Changing a minibinder against a hydrophobic surface binding protein

The target is the hydrophobic surface binding protein from Piloderma croceum.

Target sequence: MVHFSTTTLVFAALISTGFAIPTRRDVSQVDNDISNIGLAVENLNTVIASIAANGTVGAAGSSDLRSAVIGVENATTVATNDLKNTSPLSDADADTLIQVLQPVAQDVVDTLGELVNTKNVFDSAGGDPAILLGLQELQSDTSDFQAALNAVIPADLNQTVDGINGQVNNAFESALEAFGDENN

Starting binder sequence: SKKKKYALVVELKNEDGEFLPVSVTSDDKAELERIRDAVRAAKEAGDADAVRDILSAEPDFVAFGYTAEEALSGDALDFFSGSLPGIDIVELRR

Structure prediction before any mutation:
């Protein structure tokens, strides 16, 4: 009978698997997560642009829009969860993250602007309640992401990140106001 | 003309498996809370017909971009189940 001590077997397994301590999320994973938010936001923008070009929503448009919103929410939640498992970033890693984040944030601002520009089509379809709910839910997900991001950003980059976050927050507030405003 | 102040939004799964929003609007938030609670109770009881009856009885029932018949064609017990509640009340007018 071959007998391995439990301690010896466990230690050998750890060495064999490259020191199998569970790895923290590294910043390259978070950078990829943020890029994936960008892809989801681009898809949402494409769906909104198609609705705008058609001048109608229809069942296909409503379904596509909901799927695209869910895509953004899922991508944002993945990024948030990975950020929560990320150690505070070096300046170099934070600079890389900010380079990925800034164009994604601009895409969010632009997409929310296109949503507002398409409001008359959504109004005609009875869509304001659903759009407003989706905006409130995305705003909440964005707030959670921003809190998780702020927890890992070095203090000397707080102003830069606050500026990016502020632009996104202003765009959400503008969209919420547009869909929540009383029509005269 | 003014829109209603509040909406109850429910994200139902249609016969094609898509989670699509429907809404009921009212200036009376308490009425929407009663409808929401009735829909939740019917869902918990497994009473799909009650869910459909409660929503379709409302004169301001709207299916975003499609018909009421299509919105109610699927399993009325299968609300959106991700991180979103699948049923909520929103303020449309501040």
């Amino acid at each position: 009978m071959v007998h391995f001590s439990t301690t010896t077997l466990v230690f050998a397994a750890l060495i064999s698997t490259g020191f199998a301590i569970p790895t923290r999320r590294d910043v390259s994973q978070v950078d990829n997560d943020i890029s994936n938010i960008g892809l989801a936001v681009e898809n949402l923008n494409t769906v909104i642009a198609s609705i705008a070009a058609n001048g109608t929503v229809g069942a296909a448009g409503s379904s596509d829009l909901r799927s695209a919103v869910i895509g953004v929410e899922n991508a944002t939640t993945v990024a948030t969860n990975d950020l929560k498992n990320t150690s505070p970033l070096s300046d170099a890693d934070a600079d890389t993250l900010i380079q990925v984040l800034q164009p994604v944030a601009q895409d969010v601002v632009d997409t929310l602007g296109e949503l507002v520009n398409t409001k008359n089509v959504f109004d005609s379809a009875g869509g304001d309640p659903a759009i407003l709910l989706g905006l409130q839910e995305l705003q909440s997900d964005t707030s959670d992401f921003q809190a998780a991001l702020n927890a890992v950003i070095p203090a000397d980059l707080n102003q830069t990140v606050d500026g990016i976050n502020g632009q996104v927050n202003n765009a959400f507030e503008s969209a919420l106001e547009a869909f929540g405003d009383e029509n005269n | 003309s003014k829109k209603k102040k509040y909406a109850l939004v429910v994200e139902l799964k249609n016969e094609d498996g898509e989670f699509l929003p429907v809404s009921v609007t009212s200036d009376d938030k308490a009425e929407l809370e009663r409808i929401r609670d009735a829909v939740r109770a019917a869902k918990e009881a497994g009473d799909a017909d009650a869910v459909r009856d409660i929503l379709s009885a409302e004169p301001d029932f709207v299916a975003f971009g499609y018909t009421a018949e299509e919105a109610l064609s699927g399993d009325a017990l299968d609300f959106f189940s991700g991180s979103l509640p699948g049923i909520d009340i929103v303020e449309l007018r501040r």

Every structure and binding outcome here is a prediction from a model, not a measurement.

The first candidate changes the binder's third strand with D88L, and is predicted to be tolerated. Aspartate and leucine both rest against target L133, so trading a charge for a hydrophobic side chain brings no new partner. The starting design remains the baseline, the best design so far, against which each candidate is judged.

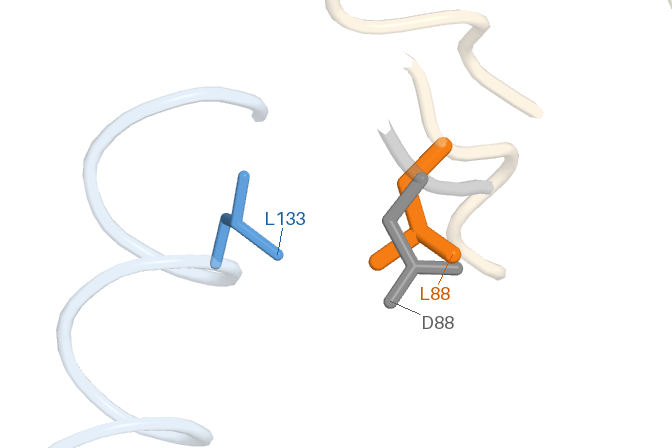
D88L beside target L133, with the old side chain in gray, the new one in orange and target residues in blue. Throughout, dashed lines are the polar contacts of just the one model drawn; only those that persist from model to model count as bonds in the text.

With F64Y, in a binder loop, the modelled interaction gets weaker. The phenylalanine sits in a largely nonpolar pocket formed by target V57, S62, L65, F122, A125, G127, A130 and I131, and its backbone hydrogen-bonds to S62. Tyrosine bonds to the backbone of target G127 and I131 but loses S62, L65, F122 and A125. Accommodating the hydroxyl seems to displace the ring.

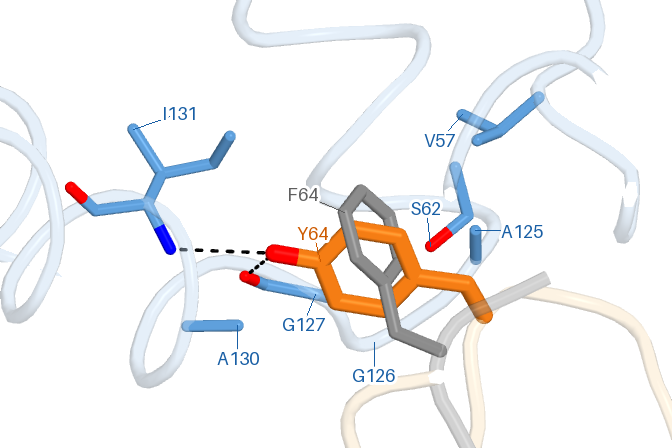
F64Y with target V57, G127, A130 and I131.

F64V leaves predicted binding about the same. Valine keeps only target G127 from the pocket, and hydrogen bonds from binder K3 and G65 to target F179 and A125, respectively, disappear. The contacts do not explain why this costs so little. The baseline keeps F64.

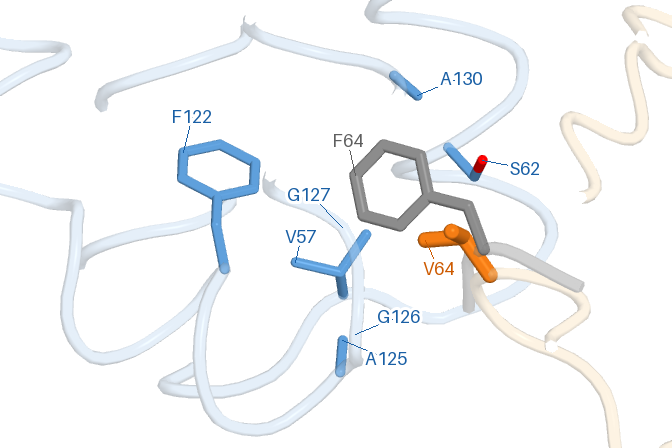
F64V with target V57, F122 and G127.

K3Y, near the binder's N terminus, brings a large predicted loss. The lysine, though close to the like charge of target K119, forms a salt bridge with target D128 and a hydrogen bond to the backbone of target F179. Tyrosine cannot supply that positive charge, which may be the cause, but the model cannot place this candidate reliably.

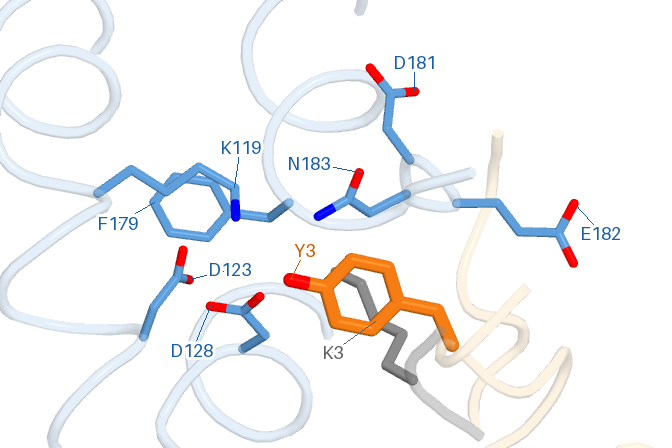
K3Y with target K119, D128 and F179.

The F64N candidate is predicted to bind more weakly. Of the pocket residues, the small, polar asparagine touches only target G127. The salt bridge of binder K3 also goes, as does the backbone hydrogen bond between binder G65 and target A59. Valine preserves both, which might account for the difference.

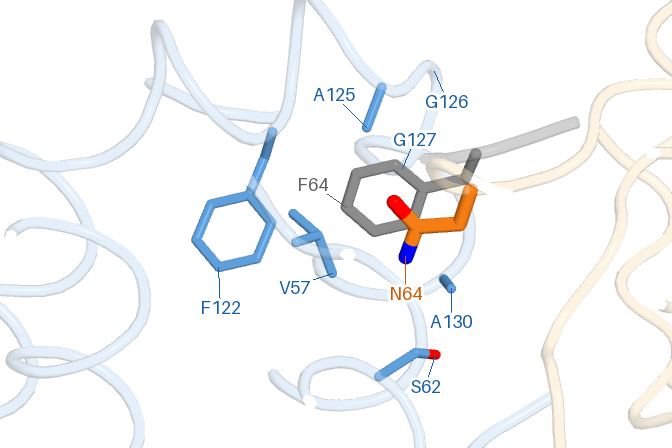
F64N with target S62, F122 and G127.

For F64A, the predicted effect is negative. Alanine only grazes target S62 and A125 through G127, while binder K3 loses its salt bridge and hydrogen bond, and binder G65 its bond to target A59. Removing the ring appears to disturb contacts well beyond the pocket.

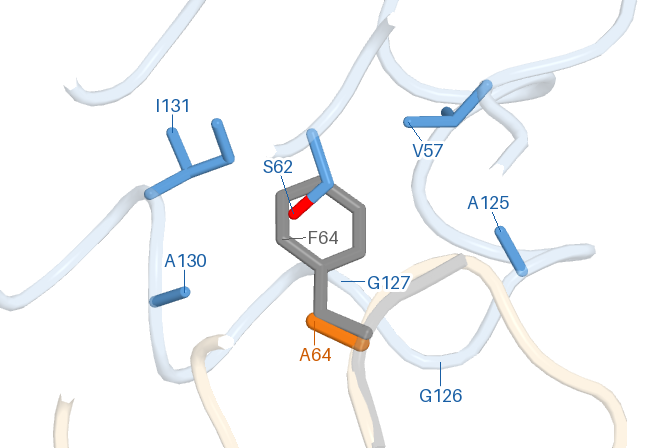
F64A with target S62, A125, G126 and G127.

F19Y, on the binder's second strand, gives a predicted gain. Phenylalanine hardly reaches target R66, whereas tyrosine lies along a target helix against R66, S67 and I70, with a backbone hydrogen bond to S63. A ring with a polar tip plausibly suits this partly polar surface, enough to outweigh losing the bond between binder G65 and target A59. F19Y enters the baseline.

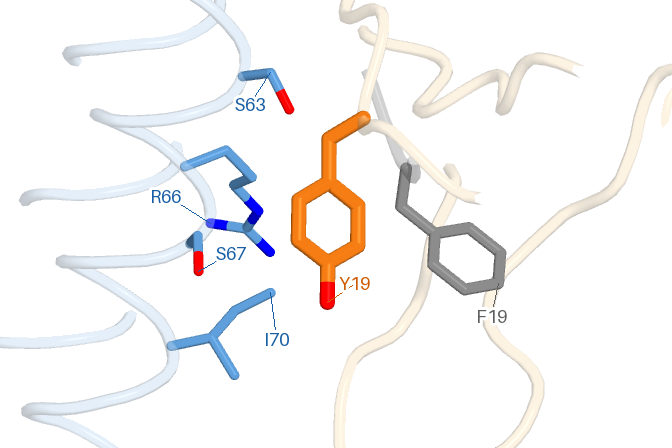
F19Y with target S63, R66, S67 and I70.

On this baseline, F64L is predicted to be very damaging. Leucine retains target V57, A125 and G127 but gives up the rest of the pocket, including L65, F122 and the hydrogen bond to S62. Hydrophobic character alone does not seem to reproduce the fit of the flat ring.

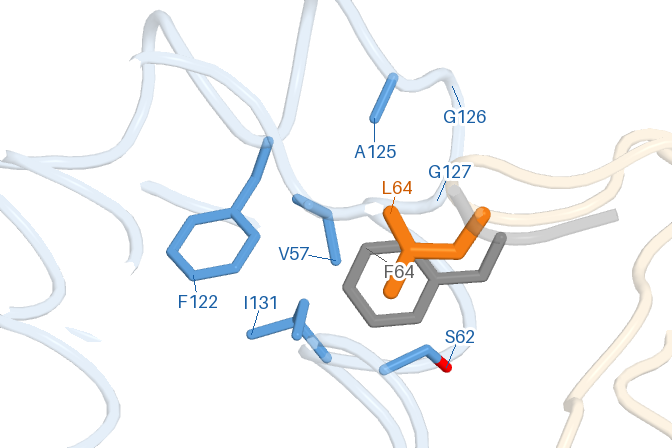
F64L with target V57, F122, A125 and G127.

F64R makes the modelled interaction much weaker. No dependable structure emerges, so the arginine's contacts are unknown. A likely difficulty is that it brings a charge to the nonpolar pocket that phenylalanine fills.

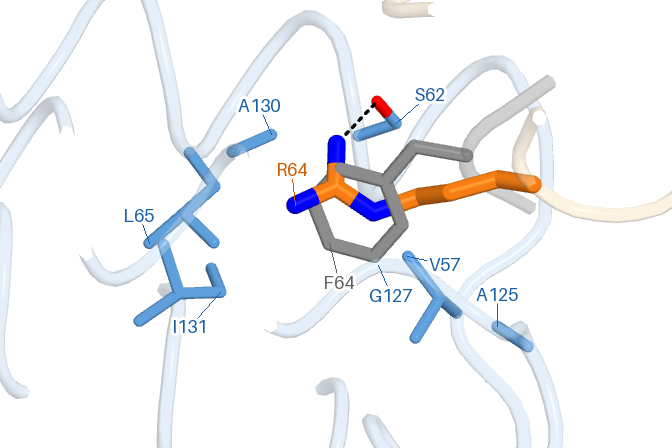
F64R with target V57, L65 and I131.

With Y66W, in the same binder loop, the candidate is predicted to bind more tightly. Both rings lie against target A59, but with tryptophan the neighbouring binder G65 regains its backbone hydrogen bond to that residue. The larger ring may help by settling the loop into a better position. The baseline now carries F19Y and Y66W.

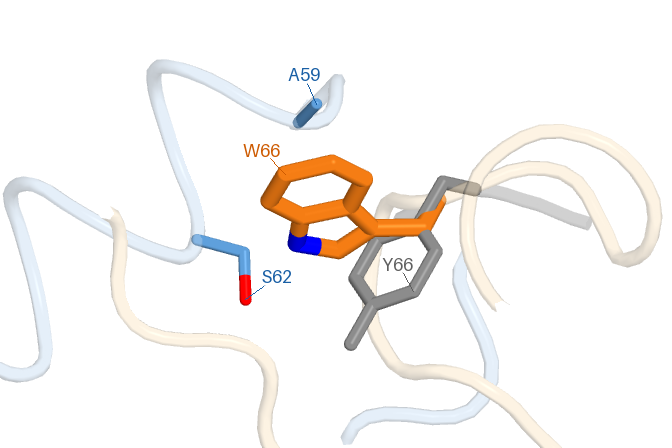
Y66W with target A59 and S62.

S23M, on the binder's second strand, produces a predicted loss. Serine touches target P129, and methionine extends to G127 and A130 as well. However, binder Y19 stops packing against target S63, and binder G65 loses its backbone bond to target A125. The added bulk may push neighbouring contacts out of place.

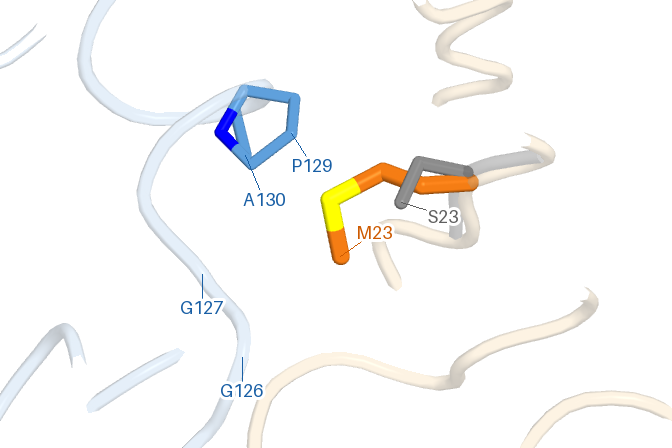
S23M with target G127, P129 and A130.

The predicted effect of V90M, on the binder's third strand, is negative. Valine already meets target L132 and L133, and methionine adds P129. Despite further new contacts elsewhere, binder V9 leaves target A130 and the bond from binder G65 to target A125 breaks. Here too, a longer side chain may shift the overall fit.

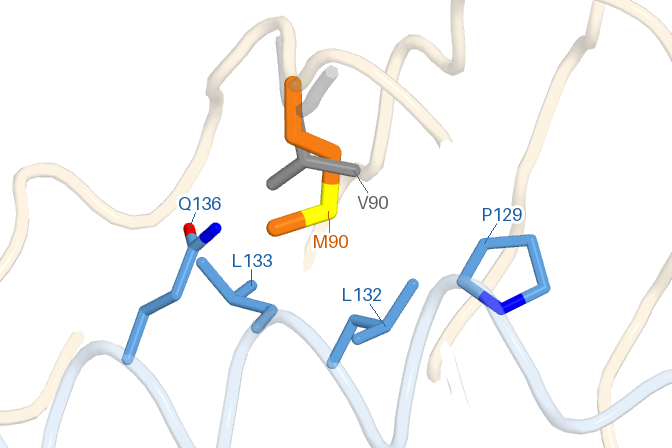
V90M with target P129, L132 and L133.

F64N, tried again with Y19 and W66 in the binder, gives a large predicted loss. This time the model finds no trustworthy arrangement for the complex. The two adopted changes apparently cannot make up for replacing the ring with a polar amide.

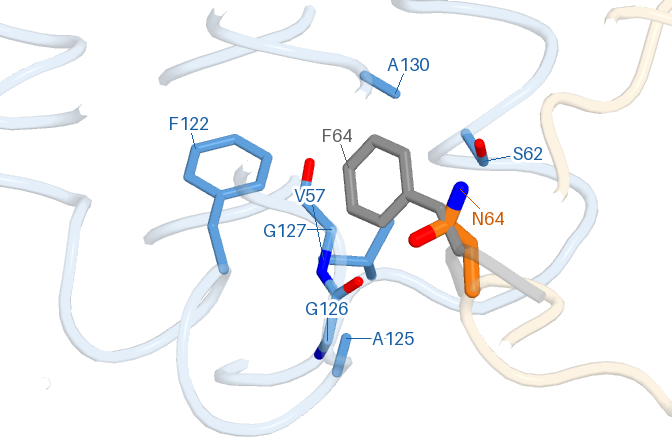
F64N with target V57, F122 and A130.

The F64P candidate is predicted to bind far more weakly. Proline keeps a backbone hydrogen bond to target S62 but rests only against G127. Binder Y19 loses its packing with target S63, and binder G65 its bond to target A125. Besides vacating the pocket, proline restricts the backbone and may distort the loop.

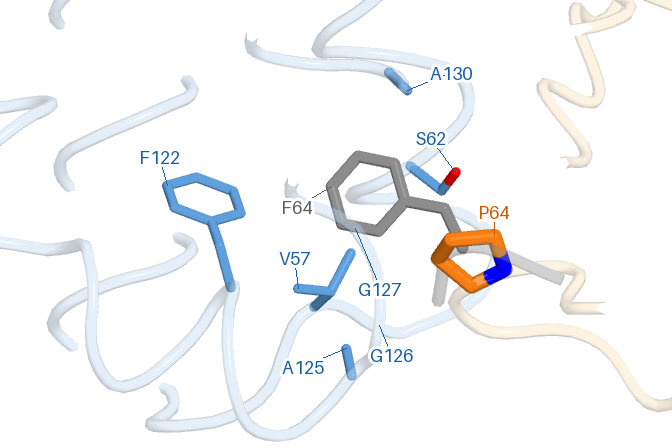
F64P with target S62, A125 and G127.

With P21L, on the binder's second strand, the modelled interaction gets stronger. Proline only skims target S62 and A130, while leucine packs against R66 and A130, spanning two target helices. It probably fills spare room between them, although binder D88 now lies near the like charge of target E137. P21L joins the baseline.

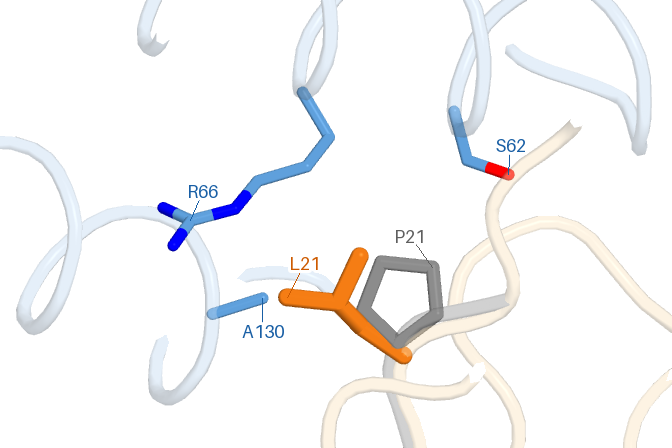
P21L with target S62, R66 and A130.

Y19P is predicted to be severely damaging. Proline keeps the contacts with target S63 and R66 but cannot reach S67 or I70, and binder G65 loses its bond to target A125. The missing ring and proline's poor fit in strands could both contribute.

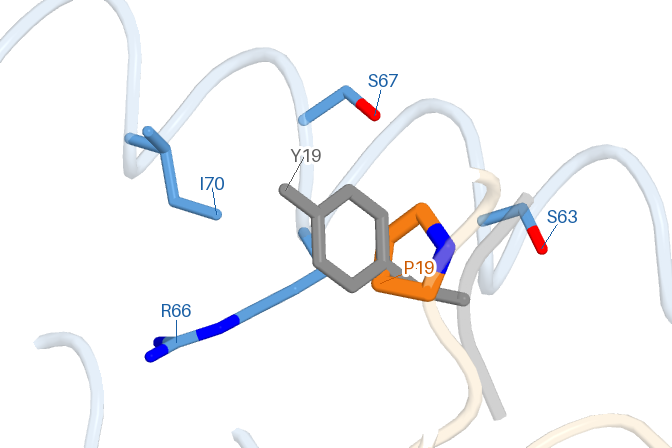
Y19P with target S63, R66, S67 and I70.

S1G, at the binder's N terminus, is predicted to be neutral. Serine has no lasting contact with the target, and glycine merely brushes target N183 and N184. Binder E11 stops packing against target R66, at no evident cost. The change is not carried forward.

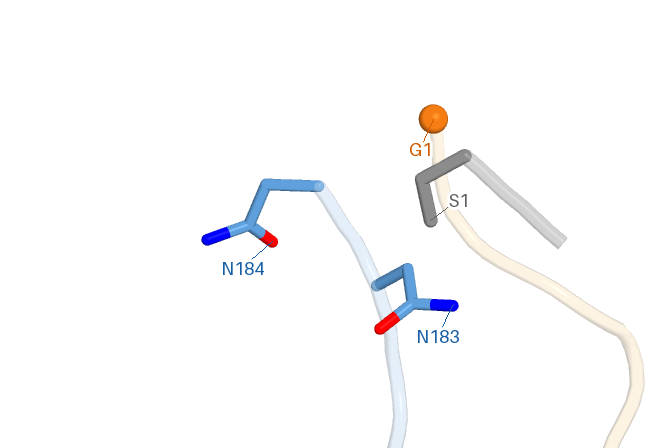
S1G with target N183 and N184.

The best design overall combines F19Y, P21L and Y66W, and is predicted to bind much more tightly than the starting design, with a confidently modelled interface.

Final binder sequence: SKKKKYALVVELKNEDGEYLLVSVTSDDKAELERIRDAVRAAKEAGDADAVRDILSAEPDFVAFGWTAEEALSGDALDFFSGSLPGIDIVELRR

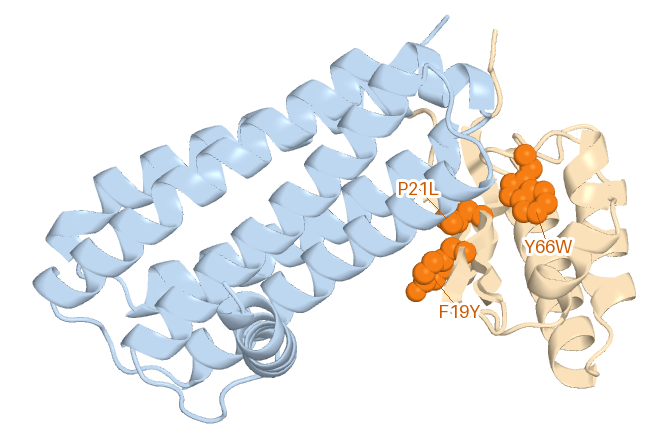
The final complex, with the target in pale blue, the binder in pale orange and the side chains changed by F19Y, P21L and Y66W as orange spheres.

The predictions favor a binder that places phenylalanine at position 64, in the pocket lined by target V57, L65, F122 and I131. Valine is tolerated there in the starting design, for unclear reasons, but tyrosine, leucine, alanine, asparagine, arginine and proline all bring predicted losses. Next to this anchor, binder G65 makes backbone hydrogen bonds to target A59 and A125, and tryptophan is preferred to tyrosine at binder position 66.

On the binder's second strand, the predictions favor tyrosine at 19, lying along target S63, R66, S67 and I70, and leucine at 21, reaching target R66 and A130. Binder E11 adds a salt bridge to target R66. Compact binder residues, including A7, V9, S23 and V90, cover the hydrophobic patch around target P129 and L133, and lysine is preferred to tyrosine at binder position 3. Proline at binder position 19 is best avoided, as is methionine at 23 or 90, where touching more of the target comes with the loss of existing contacts and weaker predicted binding.